Designing a nanobody against a bacterial head-tail connector protein

Target, the head-tail connector protein: MPIVDLETVKKHLRVFHEDEDVEIGLYRDAAESIVTQHLDREVVAVGETPSAADGIAATPAIVSAILLVTGDLYE

Starting nanobody binder, numbered sequentially rather than by an antibody scheme: QVQLVESGGGLVQPGGSLRLSCAASRSDFRFSVVGWYRQAPGKERESVASHGINGNTNYADSVKGRFTISRDNAKNTVYLQMNSLKPEDTAVYYCTTLDVLERKFSWGQGTQVTVSS

Modelled complex:
Amino acid sequence: MPIVDLETVKKHLRVFHEDEDVEIGLYRDAAESIVTQHLDREVVAVGETPSAADGIAATPAIVSAILLVTGDLYE
Amino acid sequence: QVQLVESGGGLVQPGGSLRLSCAASRSDFRFSVVGWYRQAPGKERESVASHGINGNTNYADSVKGRFTISRDNAKNTVYLQMNSLKPEDTAVYYCTTLDVLERKFSWGQGTQVTVSS
């Protein structure tokens, strides 16, 4: 389960077609790996329950970081 | 450019299993997100599964619980184990990589999976 869903990413990128959904999904997956590696703990989507004791649900700051890194990779 | 070669496709009955493999030449998966997407005739491409740099995995809802992605970085190979196959899984399956350091996508030629009685 991704932390940030594809529709949210596409809104951030201002992409309104479906032609790049596979590519954008991979950019988002890469961004999530990069951001969560720096947090050094499990991060789950808003509304999900972490499996690890020190896990957290994504905060607005974490979501923003993922979106910014996704945008950087996309460009 | 990295070359990716998919294998393991074929014809299988509903409820059957297949294991897809994707081997990369001259690549280093340690810095890549790897994944699989599929496309059936007349349909748009859809992501099936991905395996992040940190080992995290994502699956499409339609395959969750039935498909498992894995990778062997020493062999530069990614796998897709497909169980409980349905006719709706019929498609050409492509592996993909995104090297985050080089910002480069690579994709293979695809392998046909057909699920039919």

All structures and binding outcomes here are computed predictions, not measurements.

Step 1. What happens on changing the binder's aspartate 99 to serine and phenylalanine 105 to arginine, both in CDR3? Prediction: The design ranks far better than the start and becomes the incumbent, the basis for further replacements. Phe105 lay against target Glu23, Leu26 and Tyr27. Arg105 still touches Leu26 but forms a salt bridge with Glu23 and a hydrogen bond with Tyr27, which probably suits this partly polar patch. Position 99 makes no lasting contact before or after, though its contribution cannot be separated. The pose also shifts: binder Val33 and Ser50 reach target Leu26, and binder Ser47 takes over from Tyr37 against target Val22. Binder Glu44 escapes the like charge of target Glu18, while binder Arg45 loses its hydrogen bond to the backbone of target Asp19.

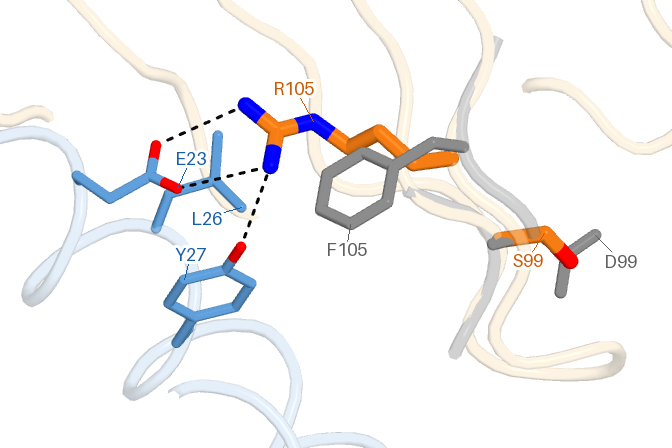
Phenylalanine 105 to arginine and aspartate 99 to serine, with the old binder overlaid on the new pose, old side chains gray, new ones orange, and target Glu23, Leu26 and Tyr27 blue. Each close-up shows one of several predicted models, with close polar atoms joined by dashes; a bond that most other predictions lack is treated as absent in the text.

Step 2. How does the binder fare with asparagine 58 to tyrosine in CDR2 and arginine 105 to methionine in CDR3? Prediction: It ranks far worse than the incumbent. Asn58 touched target Val22 and Gly25 and hydrogen-bonded to Arg28 and Asp29. A bulky ring may not fit there, and methionine cannot reproduce the salt bridge to target Glu23. Both reasons are inferences, since the variant has no reliable pose.

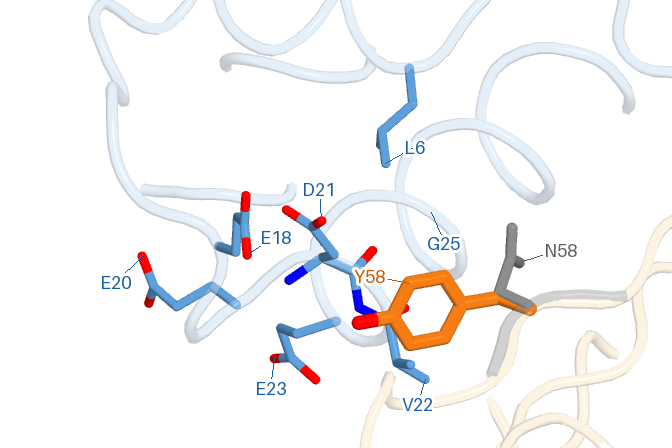
Asparagine 58 to tyrosine, overlaid on the earlier pose near target Val22, Glu23 and Gly25.

Step 3. What if the binder's asparagine 58 to tyrosine comes with its neighbor, tyrosine 59 to histidine? Prediction: This pair also ranks far worse. Tyr59 only grazed target Val22, and the variant cannot be placed with confidence. Binder Arg105 is intact this time, so suspicion falls on the loss of Asn58 and its hydrogen bonds.

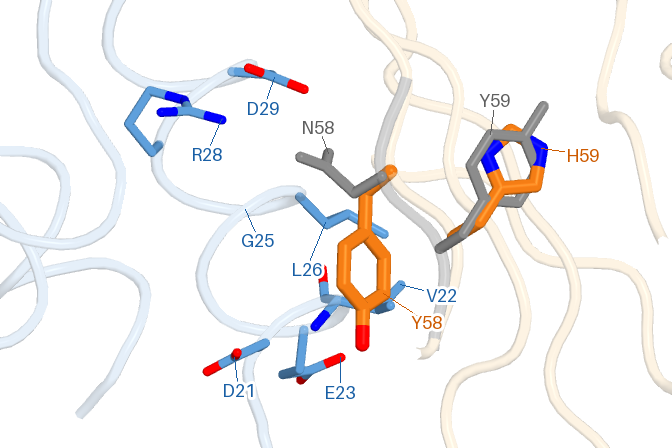
Asparagine 58 to tyrosine and tyrosine 59 to histidine, overlaid on the earlier pose beside target Val22, Gly25, Arg28 and Asp29.

Step 4. What follows from glycine 52 to tyrosine and asparagine 58 to histidine in the binder's CDR2? Prediction: The result ranks far worse, without a dependable pose. Gly52 sat just within reach of target Asp29, where a ring could crowd the interface. Histidine can form hydrogen bonds, but perhaps not with the geometry Asn58 offered target Arg28 and Asp29.

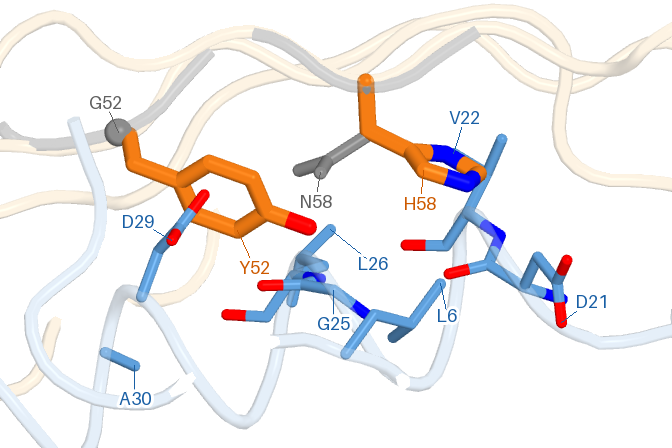
Glycine 52 to tyrosine and asparagine 58 to histidine, overlaid on the earlier pose near target Val22, Gly25 and Asp29.

Step 5. How do glycine 52 to methionine and asparagine 54 to proline affect the binder? Prediction: They rank far worse. The original CDR2 residues only brushed target Asp29 and Ser33, respectively, so lost contacts explain little. No trustworthy pose emerges; removing a flexible glycine and adding a rigid proline may distort the loop.

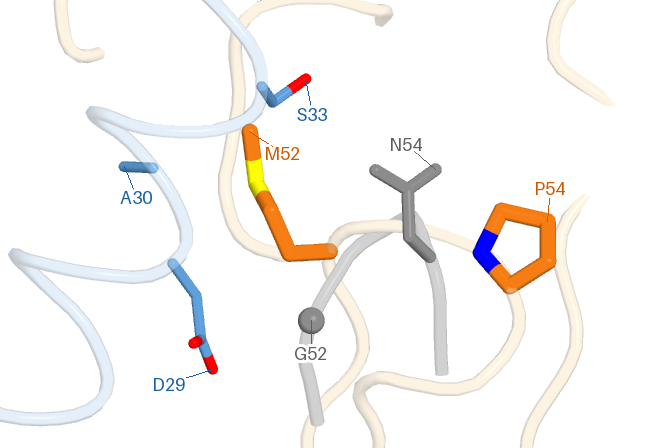
Glycine 52 to methionine and asparagine 54 to proline, with target Asp29, Ala30 and Ser33.

Step 6. In the binder's CDR3, what comes of leucine 98 to valine and valine 100 to tryptophan? Prediction: The variant ranks far worse, and its placement is uncertain. Leu98 rested on target Leu26, Tyr27 and Ala30, and binder Val100 on target Ala30 and Ile34. Both replacements remain hydrophobic, so shape is the likelier problem: valine may fall short of the helix, while tryptophan may be too large.

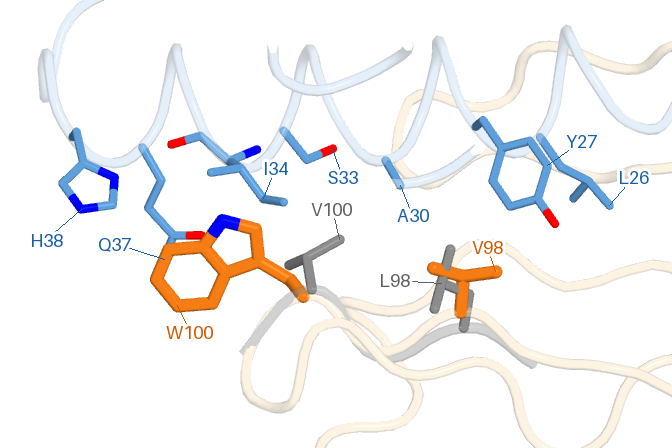
Leucine 98 to valine and valine 100 to tryptophan, with target Leu26, Tyr27, Ala30 and Ile34.

Step 7. Where does the binder stand after leucine 101 to histidine and arginine 105 to methionine, both in CDR3? Prediction: It ranks far worse and finds no convincing pose. Leu101 scarcely reached target Gln37, whereas binder Arg105 made polar bonds to target Glu23 and Tyr27. Losing those to an uncharged side chain seems the greater cost, although neither replacement is tested alone.

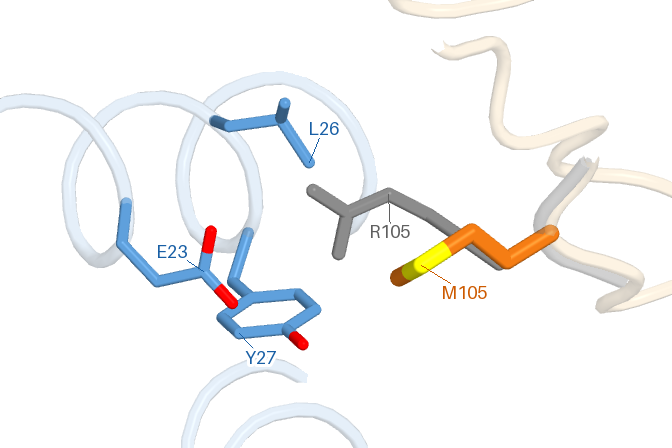
Arginine 105 to methionine, overlaid on the earlier pose with target Glu23, Leu26 and Tyr27.

Step 8. What about the binder's asparagine 54 to alanine in CDR2 with arginine 103 to phenylalanine in CDR3? Prediction: This design ranks worse. Ala54 gives up a faint contact with target Ser33. Like the arginine, Phe103 leans on target Ile34, but it cannot keep the salt bridge to Asp72. Packing also lapses between binder Leu98 and target Ala30, and between binder Arg105 and target Leu26. Any of these losses may contribute.

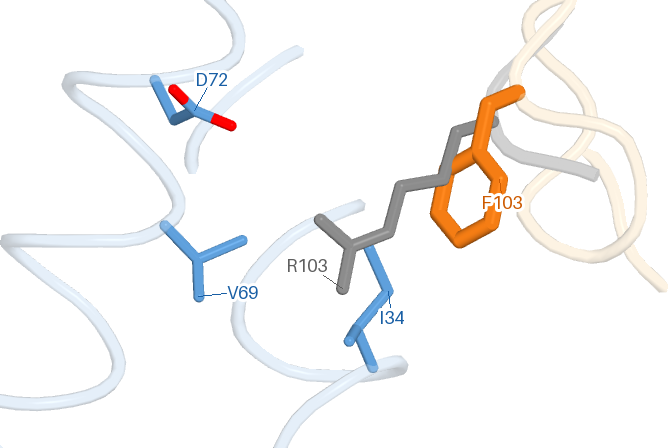
Arginine 103 to phenylalanine, with target Ile34, Val69 and Asp72.

Step 9. How does the binder respond to asparagine 58 to tyrosine plus arginine 105 to histidine? Prediction: It ranks far worse, with no reliable pose. The amide that bonded to target Arg28 and Asp29 is gone. Histidine, shorter than arginine and mostly neutral, is probably also a poor partner for target Glu23.

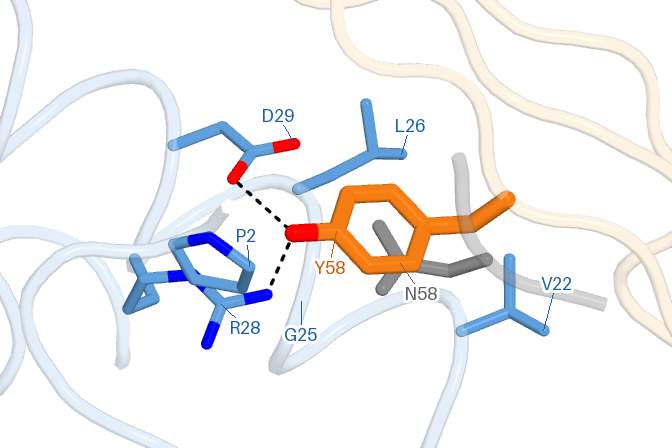
Asparagine 58 to tyrosine, with target Val22, Gly25, Arg28 and Asp29.

Step 10. What is the effect of serine 32 to tyrosine in the binder's CDR1 and tyrosine 59 to valine in CDR2? Prediction: The pair ranks better, and both replacements enter the incumbent. Position 32 has no stable target contact in either form, and position 59 still just skims target Val22. Elsewhere, binder Arg103 gains packing against target Leu73. The edited residues' own contacts do not explain the gain, which may be indirect.

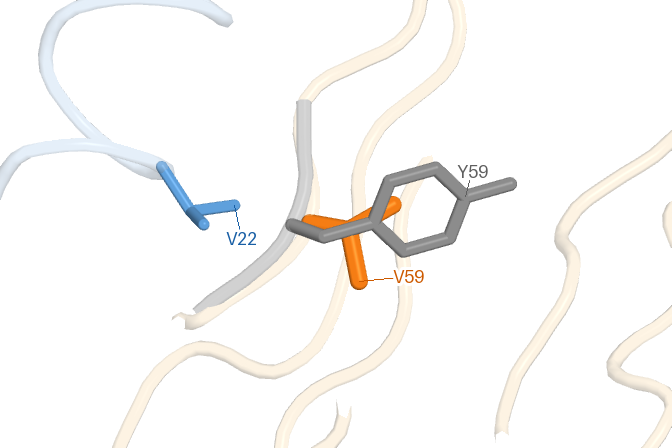
Tyrosine 59 to valine, with target Val22.

Step 11. What results from the binder's valine 33 to leucine in CDR1 and valine 100 to leucine in CDR3? Prediction: The variant ranks worse than the new incumbent. Each leucine keeps the valine's target partners: Leu26, Asp29 and Ala30 for position 33, and Ala30 and Ile34 for position 100. Binder Arg103 gains a salt bridge to target Asp72 but leaves Leu73, while binder Leu98 and Arg105 lose their packing on target Ala30 and Leu26, respectively. The longer side chains may displace their neighbors.

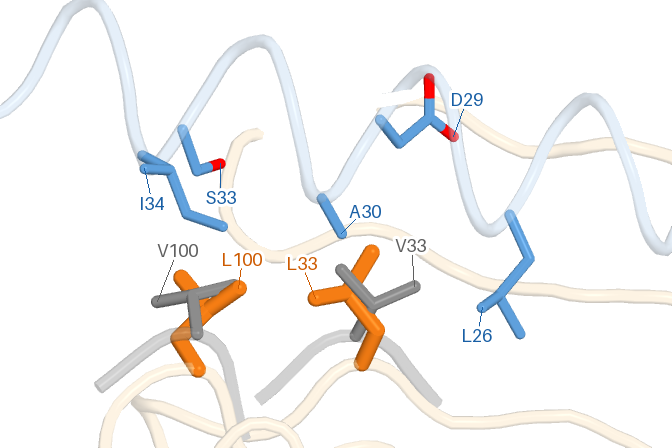
Valine 33 to leucine and valine 100 to leucine, with target Leu26, Asp29, Ala30 and Ile34.

Step 12. How does a binder with asparagine 58 to serine and valine 100 to isoleucine compare? Prediction: It ranks far worse and cannot be positioned reliably. Serine is polar but may be too short to bond with target Arg28 and Asp29 as asparagine did. Isoleucine adds a little bulk where valine met target Ala30 and Ile34. This step alone cannot divide the blame.

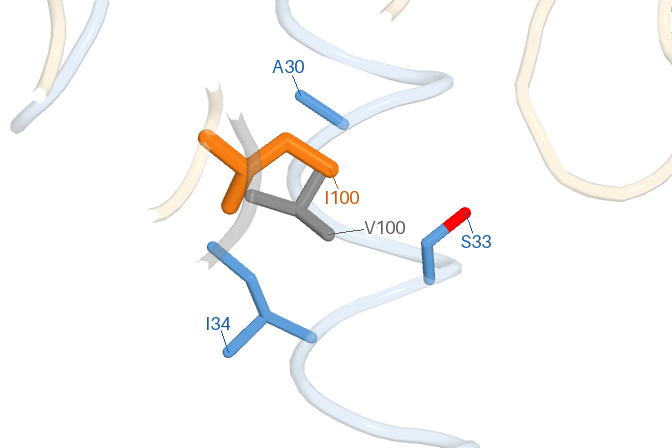
Valine 100 to isoleucine, with target Ala30, Ser33 and Ile34.

Step 13. What do serine 50 to leucine and asparagine 56 to tryptophan do in the binder's CDR2? Prediction: Together they rank far worse, leaving the pose unresolved. Ser50 lay against target Leu26. Binder Asn56 nestled against target Met1, Pro2 and Asp29, hydrogen-bonding to Asp29 and the Met1 backbone. Larger hydrophobic groups plausibly crowd this area and sacrifice those bonds.

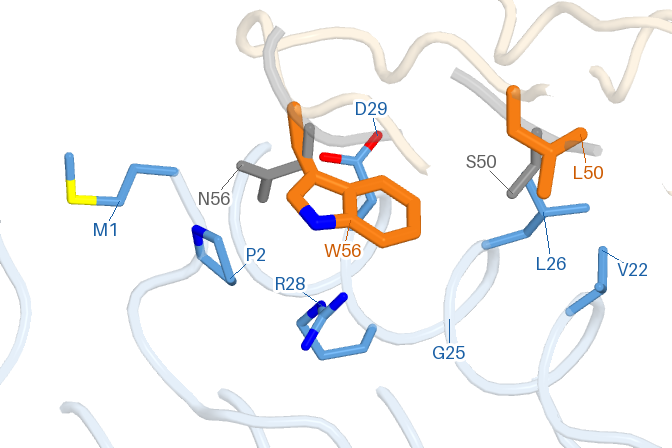
Serine 50 to leucine and asparagine 56 to tryptophan, with target Met1, Pro2, Leu26 and Asp29.

Step 14. What if the binder takes asparagine 58 to arginine and arginine 105 to isoleucine? Prediction: The design ranks far worse, and no credible pose results. Arg58 would bring a long, positive side chain to where asparagine bonded with target Arg28, inviting repulsion. Binder Ile105 could offer packing but neither of arginine's polar bonds to target Glu23 and Tyr27.

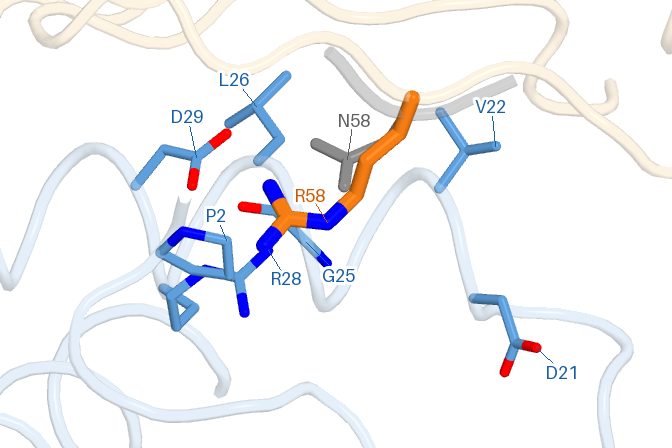
Asparagine 58 to arginine, overlaid on the earlier pose near target Val22, Gly25, Arg28 and Asp29.

Step 15. Where do asparagine 58 to histidine and leucine 98 to serine leave the binder? Prediction: They leave it ranking far worse, its position uncertain. In the incumbent, Leu98 covers target Leu26, Tyr27, Ala30 and Leu73, a hydrophobic patch that small, polar serine is unlikely to fill. The bonds from binder Asn58 to target Arg28 and Asp29 are presumably disrupted too.

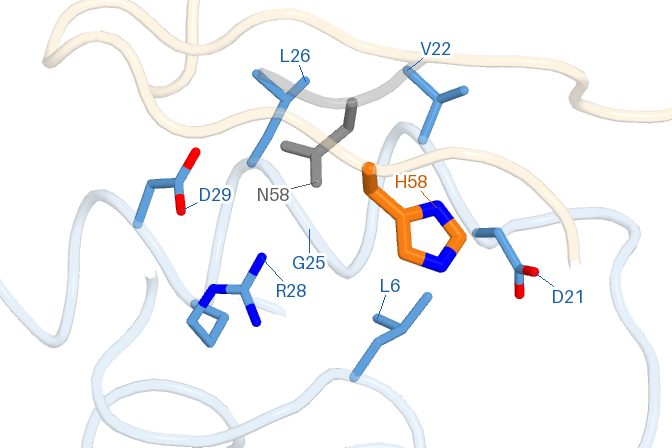
Asparagine 58 to histidine, with target Val22, Gly25, Arg28 and Asp29.

Step 16. How does the binder do with serine 50 to histidine and valine 100 to isoleucine? Prediction: It ranks far worse, although both positions gain contacts. His50 retains target Leu26, adds Gly25, and hydrogen-bonds to Asp29 and the Val22 backbone. Binder Ile100 adds target Ser33 to Ala30 and Ile34. However, binder Asn58 loses its packing on target Val22 and Gly25, and binder Val33 leaves target Asp29. Histidine may be gaining contacts at its neighbors' expense.

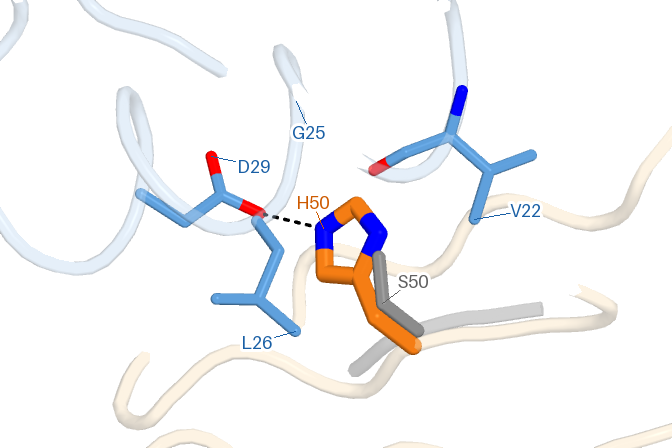
Serine 50 to histidine, with target Val22, Gly25, Leu26 and Asp29.

Step 17. What happens with valine 100 to isoleucine and glutamate 102 to aspartate in the binder's CDR3? Prediction: The design ranks better and becomes the incumbent. Ile100 keeps target Ala30 and Ile34 and extends to Ser33, while neither residue at binder position 102 holds a steady contact. Fuller packing is a plausible cause, though Asp102 could help indirectly. Since isoleucine is tolerated here, Ser58 and His50 are the likelier liabilities in steps 12 and 16.

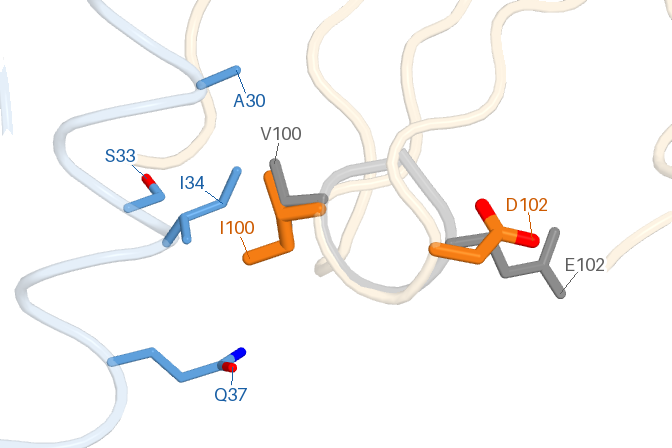
Valine 100 to isoleucine and glutamate 102 to aspartate, with target Ala30, Ser33, Ile34 and Gln37.

The best design overall carries Tyr32, Val59, Ser99, Ile100, Asp102 and Arg105, from steps 1, 10 and 17. It ranks far better than the start, and its interface is predicted with confidence.

Final sequence: QVQLVESGGGLVQPGGSLRLSCAASRSDFRFYVVGWYRQAPGKERESVASHGINGNTNVADSVKGRFTISRDNAKNTVYLQMNSLKPEDTAVYYCTTLSILDRKRSWGQGTQVTVSS

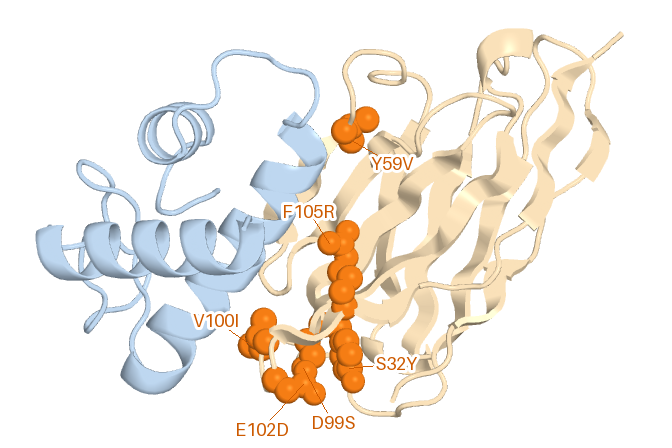
The whole final complex, with the target pale blue, the binder pale orange and side chains that differ from the start as orange spheres.

What does this target want from a binder? The predictions favor closely fitted hydrophobic packing along the target helix bearing Leu26, Ala30 and Ile34. The binder supplies it with valine at 33, leucine at 98 and isoleucine at 100. Binder Arg103 lies against target Ile34 and Leu73, and the final design does without its salt bridge to Asp72. The binder's small Ser47 and Ser50 sit against target Val22 and Leu26, respectively.

Around that packing, the predictions favor matched polar groups: arginine at binder position 105 for target Glu23 and Tyr27, asparagine at 56 for target Met1 and Asp29, and asparagine at 58 for target Arg28 and Asp29. The binder's framework Tyr37 also hydrogen-bonds to target Glu23.

The predictions disfavor replacing binder Asn58 or Arg105, shortening Leu98, or adding bulk at 50, 52 or 56, even when that bulk makes new contacts. Because all replacements come in pairs, these single-position preferences remain inferences.